Editing an antibody Fv against a cyanobacterial dehydrogenase

The target was a dehydrogenase from Cyanobacteriota, or possibly one domain of it. The site lay across several of its helices and the loop at the end of its chain.

The target sequence was: MNDSFPSDIQQSIQQSLQEIALQMGQPLDERAAERLYRDASLLLDGIPCEPLTLARVAGTLLVYQVQNTEPEELEWFKSHVQQCSNDEEVEELIESIHRTDSL

The starting antibody Fv was: VH: QVQLVESGGGLVQPGGSLRLSCAASGLQINVYSMNWVRQAPGKGLEWVSVINLWGITSYADSVKGRFTISRHNSKNTLYLEMNSLRPEDTAVYYCARERIPPRAAFDVWGQGTTVTVSS VL: DIQLTQSPSSLSASVGDRVTITCQASQDISTNLNWYQQKPGKAPKLLIYDATSLETGVPSRFSASGSGTDFTFTISSLQPEDIATYYCQHIKSTGGLWVTFGGGTKVEIK

A model of the two together, with the target as the first chain:
């Protein structure tokens, strides 16, 4: 399907997602965190990226979930990720969504 | 259902300090970017500060170094700590909730709290 | 820094008139522009987001168009309850976390 990172990196990202979700009052179990990781990995298929970039895409998917956005709003994000060609473009998209230059 | 209520405004001398509060109900503020906007008497809207859901903050140049935005998640309350106040800080201060793209906008506003900086 | 210039600063019109307000951005901001209504003594209220999209519950007499640097807000048939000041707003950062409001347009009934 796609090129995955080593399992220790995947677990680290999933643990970070669980910590973030807990801070948001929306705790994730391990299965839900794994699903977010997998969804982010699928979105980035064919895009060379760093583990942190995948983590940020997964974190952004979580934000759309906890804000209870409409399906077309989530699809807007997914389609814009898939239009990116490299890590830098994905990072720029994420930074513009959260309005930060260091996220 | 969703409501923001500001408080803590008042009369203060130049150089003084105030802390504004914005109490939220019907939403969790820590899953949104939260903003302060002010409006001087008879003037337009001026953005003041934001804290995003990740805790990253930003400020208008006019308040940078004097104002601090923060939040308390369990109290569901946003704060604006204002120090070294100047007469030009006199305004009604609003807090506002910010939606994530593609519908990015301030969709919920409080009714405001008035700050008067005068000798 | 992005600057927004609204025109006119004020206007008077009769009930039923078509009212047009413009907002010009100092650089290309794509569709990242919103419109707010502020009635006297009240907080602003969101009317239009993403340049053209009508917020839920806003009457269809309100509309907007534009992209890039030139944006237009229209009230197709002015009603007495539309007496307010209208603001454009840019809320997206490339190279910073800026939110900018236009100077506002005060709309009154003749």
């Amino acid at each position: 399907m796609n090129d995955s990172f080593p399992s220790d990196i995947q677990q680290s990202i999933q643990q970070s997602l669980q910590e973030i979700a807990l801070q948001m009052g929306q705790p994730l179990d391990e299965r839900a965190a794994e699903r977010l990781y997998r969804d982010a990995s699928l979105l980035l298929d064919g895009i060379p990226c760093e583990p942190l970039t995948l983590a940020r895409v997964a974190g952004t998917l979580l934000v759309y979930q906890v804000q209870n956005t409409e399906p077309e709003e989530l699809e807007w994000f997914k389609s814009h990720v898939q239009q990116c060609s490299n890590d830098e473009e994905v990072e720029e998209l994420i930074e513009s969504i959260h309005r930060t230059d260091s996220l | 259902q969703v409501q923001l209520v500001e408080s803590g405004g008042g009369l203060v001398q130049p150089g003084g300090s105030l802390r504004l509060s914005c109490a939220a109900s019907g939403l969790q503020i820590n899953v949104y970017s939260m903003n302060w906007v002010r409006q001087a008497p008879g003037k337009g809207l001026e953005w003041v500060s934001v804290i995003n859901l990740w805790g990253i903050t930003s400020y208008a140049d006019s308040v940078k170094g004097r104002f601090t935005i923060s939040r308390h998640n369990s109290k569901n309350t946003l704060y604006l700590e204002m120090n070294s106040l100047r007469p030009e800080d006199t305004a009604v201060y609003y807090c506002a909730r910010e939606r994530i793209p593609p519908r990015a906008a301030f969709d919920v506003w409080g009714q405001g709290t008035t700050v008067t900086v005068s000798s | 820094d992005i600057q927004l210039t609204q025109s006119p600063s004020s206007l008077s019109a009769s009930v039923g008139d078509r009212v047009t307000i413009t907002c010009q951005a100092s650089q290309d901001i794509s569709t990242n522009l919103n419109w707010y209504q502020q009635k006297p003594g009240k907080a602003p209220k969101l009317l239009i987001y993403d340049a053209t999209s009508l917020e839920t519950g806003v009457p269809s007499r309100f509309s907007a168009s534009g992209s890039g640097t030139d944006f237009t807000f229209t009230i197709s048939s002015l009603q007495p309850e539309d007496i307010a000041t209208y603001y454009c707003q840019h809320i997206k950062s490339t190279g910073g976390l800026w939110v900018t409001f236009g100077g506002g347009t005060k709309v009154e009934i003749k």

Every structure and binding effect described here was computed, and none was measured. Residues are numbered sequentially along each chain.

In the starting model, heavy-chain CDR-H3 laid Ile100, Pro101 and Pro102 against a largely hydrophobic patch formed by target Val63, Tyr64, Trp76 and Ile97. Salt bridges flanked them, from heavy-chain Glu98 to target Arg99 and from heavy-chain Arg103 to target Glu73. CDR-H1 met target Met24 and Gln67, while CDR-H2 and CDR-L3 reached the target's tail.

The first round paired heavy-chain Y32F with P101Y, and the variant scored far below the starting design. Tyr32 had rested on target Gln67, while Pro101 had touched target Trp76 and Ile97 and hydrogen-bonded through its backbone to target Tyr64. No reliable pose emerged. A bulky tyrosine may not have fitted the proline's place, but the edits were not tested separately.

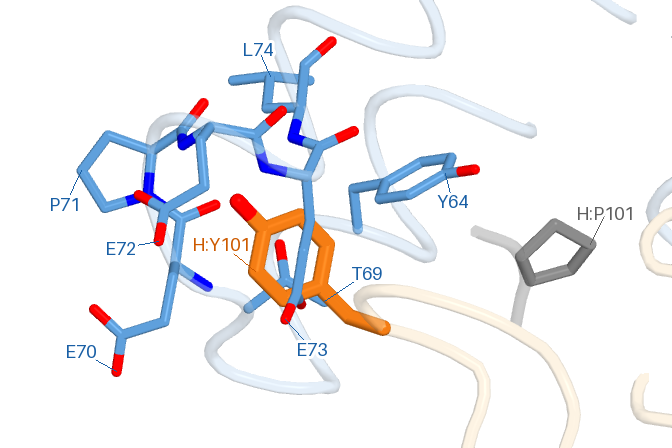
Heavy-chain P101Y is laid onto the earlier pose near target Tyr64 and Glu73, with the old side chain gray, the new one orange and target residues blue. Each close-up shows one of several predicted models, with close polar atoms joined by dashes; some don't hold up in repeat predictions, and the text doesn't count them.

Round two, heavy-chain R103G, was predicted to impair binding severely. The arginine had lain against target Glu73 and formed a salt bridge with it, and with glycine the Fv could not be placed with confidence. Losing the charge pair probably mattered, as might the added flexibility in CDR-H3.

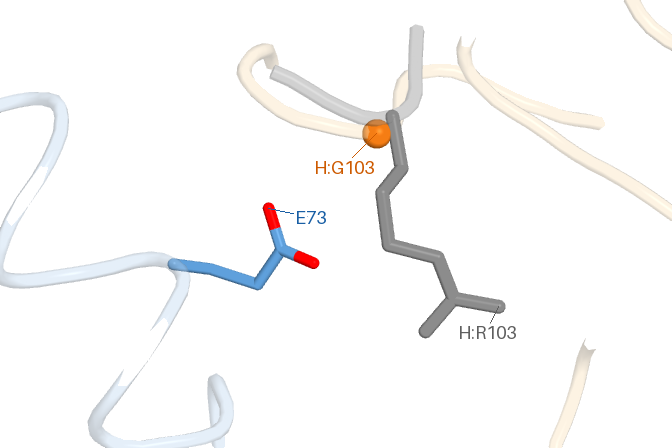
Heavy-chain R103G is shown beside target Glu73.

In round three, light-chain W98E left predicted binding about the same. Tryptophan and glutamate alike only grazed target Arg99 from CDR-L3, so the new negative charge found no salt bridge. Heavy-chain Ile56 lost its contact with target Leu103. The edit was not kept.

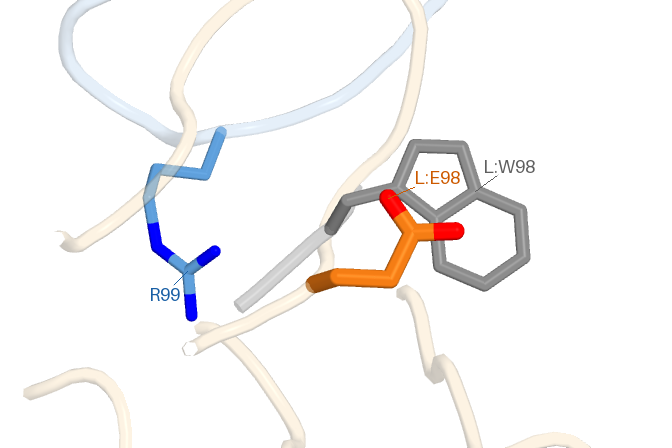
Light-chain W98E is shown beside target Arg99.

Round four combined heavy-chain I100M and P102A, and the modelled interface deteriorated sharply. Ile100 had nestled among target Val63, Tyr64, Gln67 and Ile97, and Pro102 against target Glu73 and Trp76. The variant had no dependable pose. Either the more flexible methionine or the loss of the proline ring could have loosened CDR-H3.

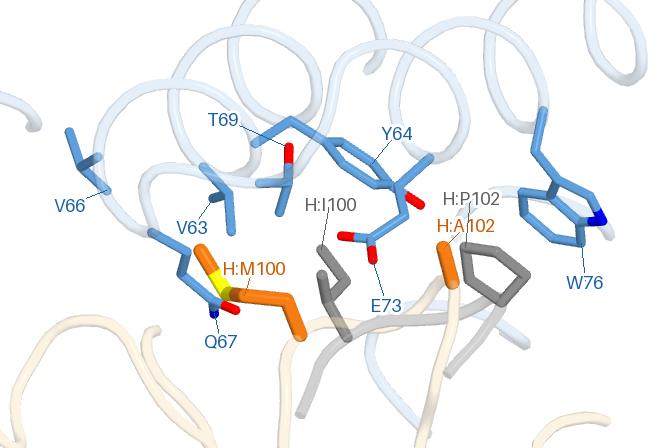
Heavy-chain I100M and P102A are laid onto the earlier pose near target Val63, Tyr64, Glu73 and Trp76.

With heavy-chain V31A in round five, predicted binding was stronger. The alanine gave up valine's contact with target Val66 but kept the contact with target Met24 and the backbone hydrogen bond to target Gln67. Heavy-chain Gln28 and Asn30 now reached Met24 too, suggesting that a smaller side chain let CDR-H1 settle closer. This became the working design.

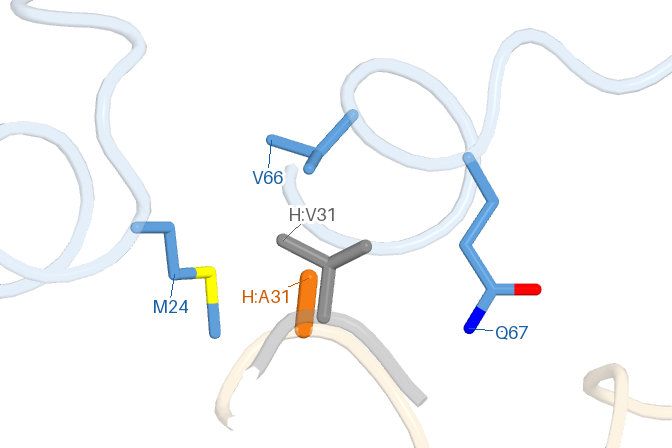
Heavy-chain V31A is shown with target Met24, Val66 and Gln67.

Round six, heavy-chain P102I, scored far below the working design. The proline had sat against target Glu73 and Trp76, whereas isoleucine yielded no trustworthy pose. Hydrophobicity alone was apparently not enough, and the ring's compact shape or its restraint on the backbone may have been needed.

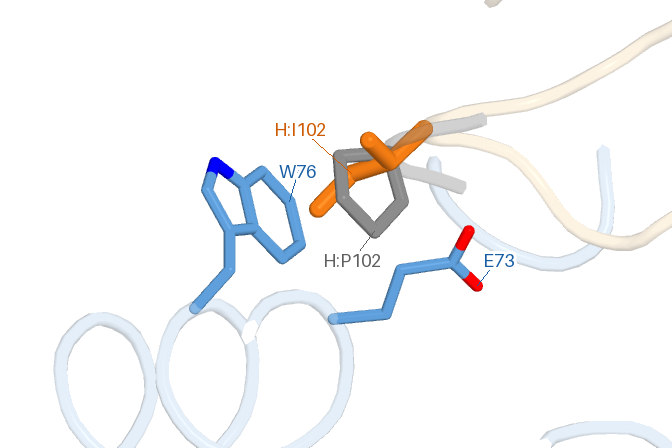
Heavy-chain P102I is shown with target Glu73 and Trp76.

In round seven, heavy-chain A31L and P101G were predicted to diminish binding greatly. Ala31 had engaged target Met24 and Gln67, and Pro101 target Tyr64, Trp76 and Ile97, but the new complex was too uncertain to interpret. Leucine may have crowded CDR-H1, glycine may have slackened CDR-H3, or both.

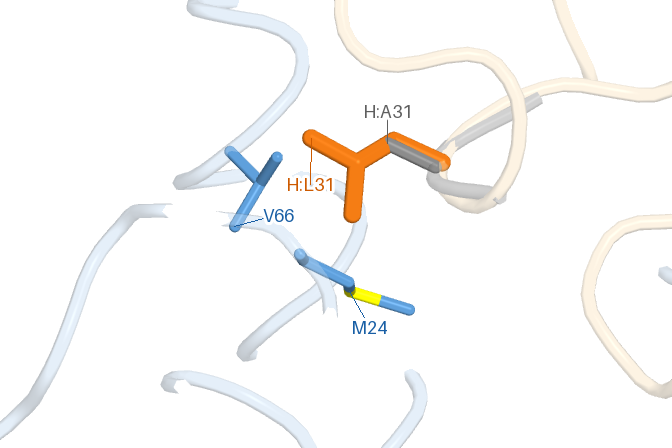
Heavy-chain A31L is laid onto the earlier pose near target Met24 and Val66.

Round eight brought heavy-chain E98R and light-chain G96V, and predicted binding was much weaker. Glu98 had paired with target Arg99, and the Gly96 backbone had hydrogen-bonded to target Asp101. No convincing pose remained. Repulsion between facing arginines was a plausible cause, although valine could also have distorted CDR-L3.

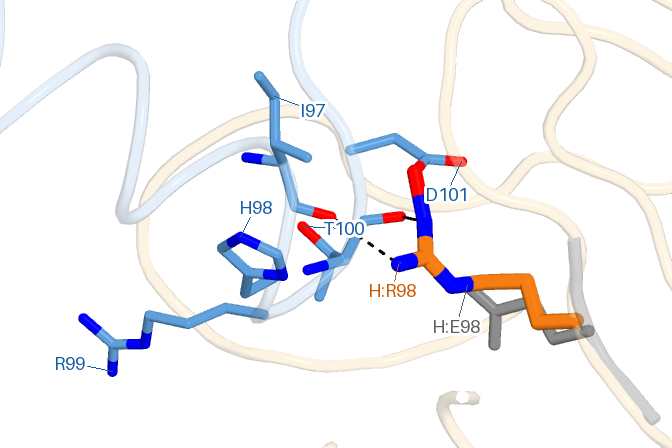
Heavy-chain E98R is shown with target His98, Arg99 and Asp101.

After heavy-chain S58M and P102M in round nine, the modelled interface deteriorated badly. Ser58, in CDR-H2, had made no lasting contact, while Pro102 had met target Glu73 and Trp76. The variant could not be reliably positioned. Round six made the lost proline the likelier cause, without clearing S58M.

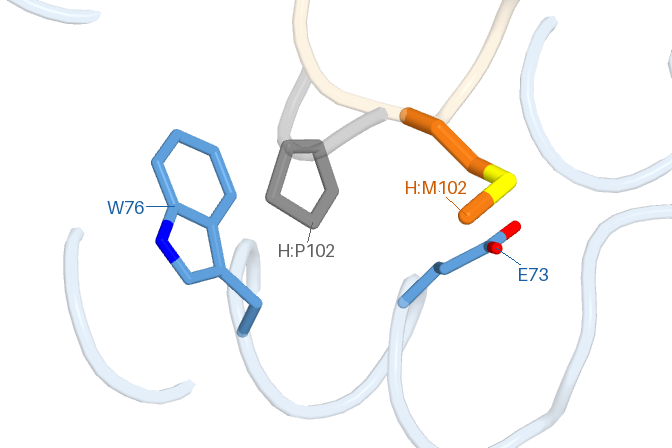
Heavy-chain P102M is laid onto the earlier pose near target Glu73 and Trp76.

Round ten joined heavy-chain Q28H and S33I in CDR-H1, and the pair was predicted to boost binding. His28 covered target Met24 and Gly25 as glutamine had, while Ile33 reached target His98, where serine had had no steady partner. Heavy-chain Ile100 also gained contact with His98, and light-chain Ser93 with target Ser96. In exchange, heavy-chain Leu53 lost its contact with His98, Trp54 its hydrogen bond to that residue, and Asn30 its contact with Met24. Isoleucine's added nonpolar surface may have helped, though neither edit was isolated. Both entered the working design.

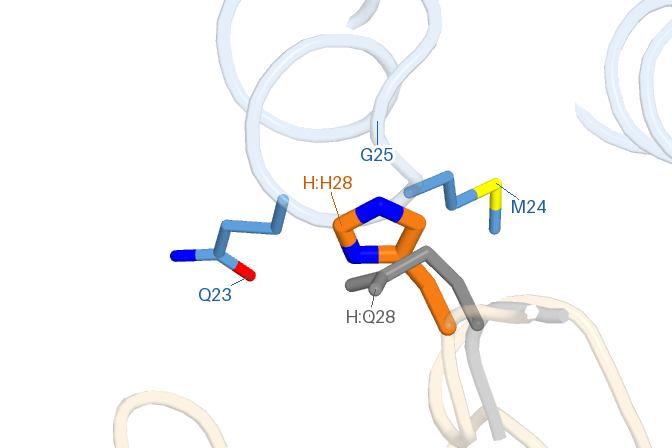
Heavy-chain Q28H is shown with target Gln23, Met24 and Gly25.

Heavy-chain V50K, in round eleven, scored below the working design. The valine in CDR-H2 had only brushed target Arg99, and lysine brushed target Thr100 instead, while light-chain Ser93 lost touch with target Ser96. An unpaired positive charge near Arg99 may have been unfavorable, but such faint contacts explained little.

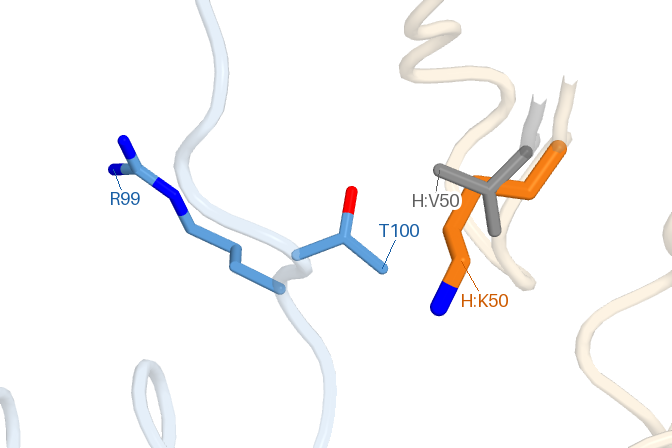
Heavy-chain V50K is shown with target Arg99 and Thr100.

Round twelve made heavy-chain W54I, E98D and I100F together, and predicted binding was far weaker. Trp54 had leaned on target His98, Glu98 had bridged to target Arg99, and Ile100 had occupied the hydrophobic patch. With no credible new pose, the cause stayed open. The shorter aspartate might have fallen short of Arg99, or either hydrophobic replacement might have altered the fit.

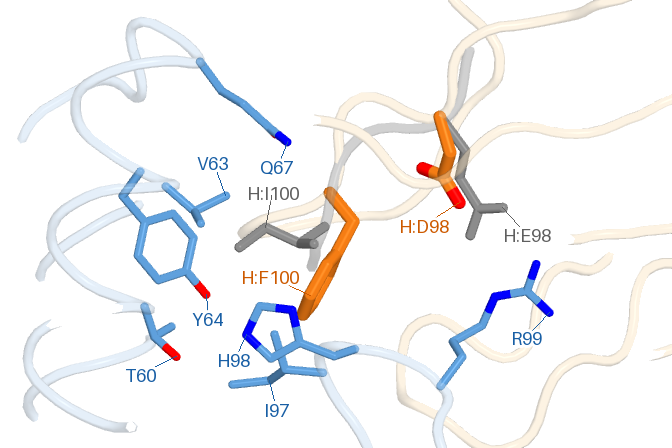
Heavy-chain I100F and E98D are laid onto the earlier pose near target Val63, Tyr64, Ile97 and Arg99.

In round thirteen, heavy-chain Y32T and N52Y with light-chain W98D were predicted to impair binding heavily. Tyr32 had contacted target Gln67, Asn52 had hydrogen-bonded to the backbone of target His98, and Trp98 had skimmed target Arg99. The prediction settled on no clear pose. A large ring replacing asparagine's short polar group was one possible, unisolated cause.

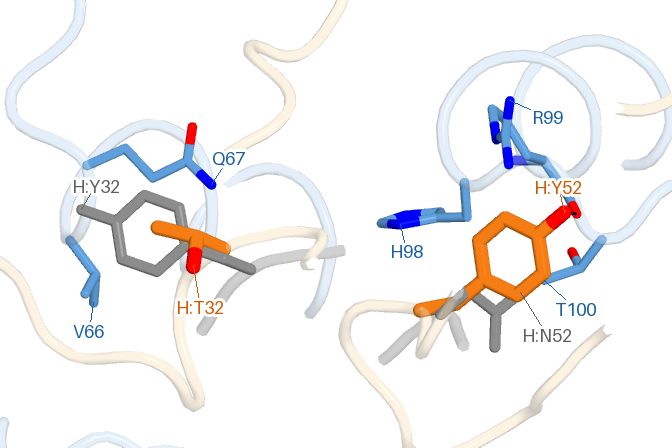
Heavy-chain N52Y and Y32T are shown with target Gln67, His98 and Arg99.

Round fourteen paired heavy-chain I56Q with light-chain T94S, and the modelled interface improved. Gln56 kept isoleucine's contact with target Thr100 and added a hydrogen bond to target Asp101, so an amide seemed suited to this polar tail. Heavy-chain Asn52 shifted its hydrogen bond from the backbone of target His98 to that of Arg99. Light-chain positions 93 and 94 both let go of target Ser96, and heavy-chain Ile33 of target His98. The edits' separate shares were unknown, and both were carried forward.

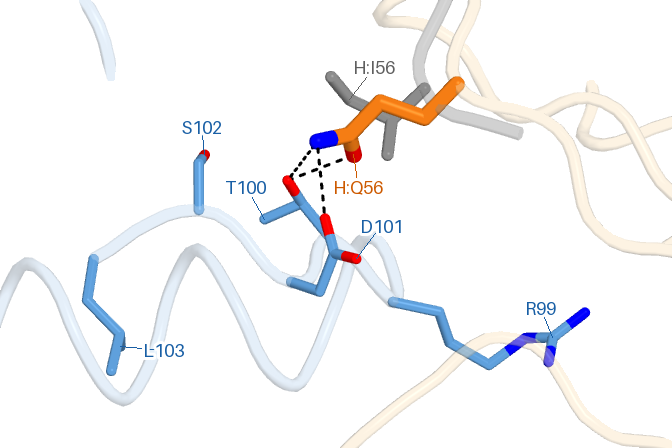
Heavy-chain I56Q is shown with target Thr100, Asp101 and Leu103.

Round fifteen combined heavy-chain I100F with light-chain S94K and G95L, and scored above the working design. Phe100 retained isoleucine's contacts and extended to target Thr60 and His98. At light-chain positions that had lacked stable partners, Lys94 formed a salt bridge with target Glu95, and the Leu95 backbone hydrogen-bonded to the backbone of target Arg99. Heavy-chain Ile33 and Glu98 also closed against Arg99, and Trp54 against target Leu103. All three edits were kept and shared the credit. Since phenylalanine fitted here, the loss in round twelve probably arose from its companion edits or from that combination.

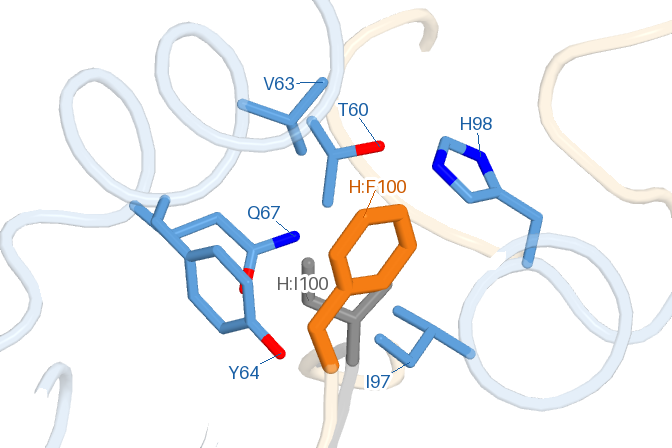
Heavy-chain I100F is shown with target Thr60, Val63, Tyr64, Ile97 and His98.

That design was the best overall, scoring far above the start with a confidently predicted interface. It carried heavy-chain Q28H, V31A, S33I, I56Q and I100F, plus light-chain T94K, reached by way of serine, and G95L.

Its sequence was: VH: QVQLVESGGGLVQPGGSLRLSCAASGLHINAYIMNWVRQAPGKGLEWVSVINLWGQTSYADSVKGRFTISRHNSKNTLYLEMNSLRPEDTAVYYCARERFPPRAAFDVWGQGTTVTVSS VL: DIQLTQSPSSLSASVGDRVTITCQASQDISTNLNWYQQKPGKAPKLLIYDATSLETGVPSRFSASGSGTDFTFTISSLQPEDIATYYCQHIKSKLGLWVTFGGGTKVEIK

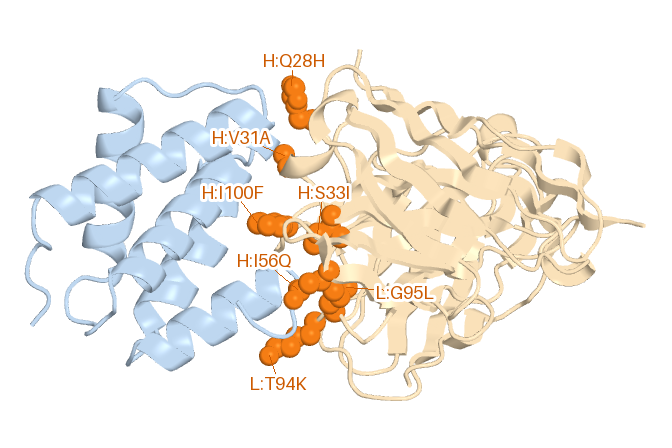
The whole final complex is shown with the target pale blue, the binder pale orange and the side chains that differ from the start as orange spheres.

Taken together, the predictions favored a firm, hydrophobic CDR-H3 against target Val63, Tyr64, Trp76 and Ile97, with phenylalanine or isoleucine at heavy-chain position 100 and prolines at 101 and 102. They favored complementary charges on either side, heavy-chain Glu98 for target Arg99 and heavy-chain Arg103 for target Glu73. Single edits gave the clearest support for Pro102, Arg103 and a small side chain at heavy-chain position 31, beside target Met24.

Around the target's tail, on the weaker evidence of combined edits, they favored nonpolar side chains at heavy-chain positions 33 and 54, hydrogen-bonding amides at 52 and 56, and a light-chain lysine at 94 facing target Glu95. They weighed against replacing the CDR-H3 prolines, removing the flanking salt bridges, or putting positive charge at heavy-chain positions 50 or 98, close to target Arg99.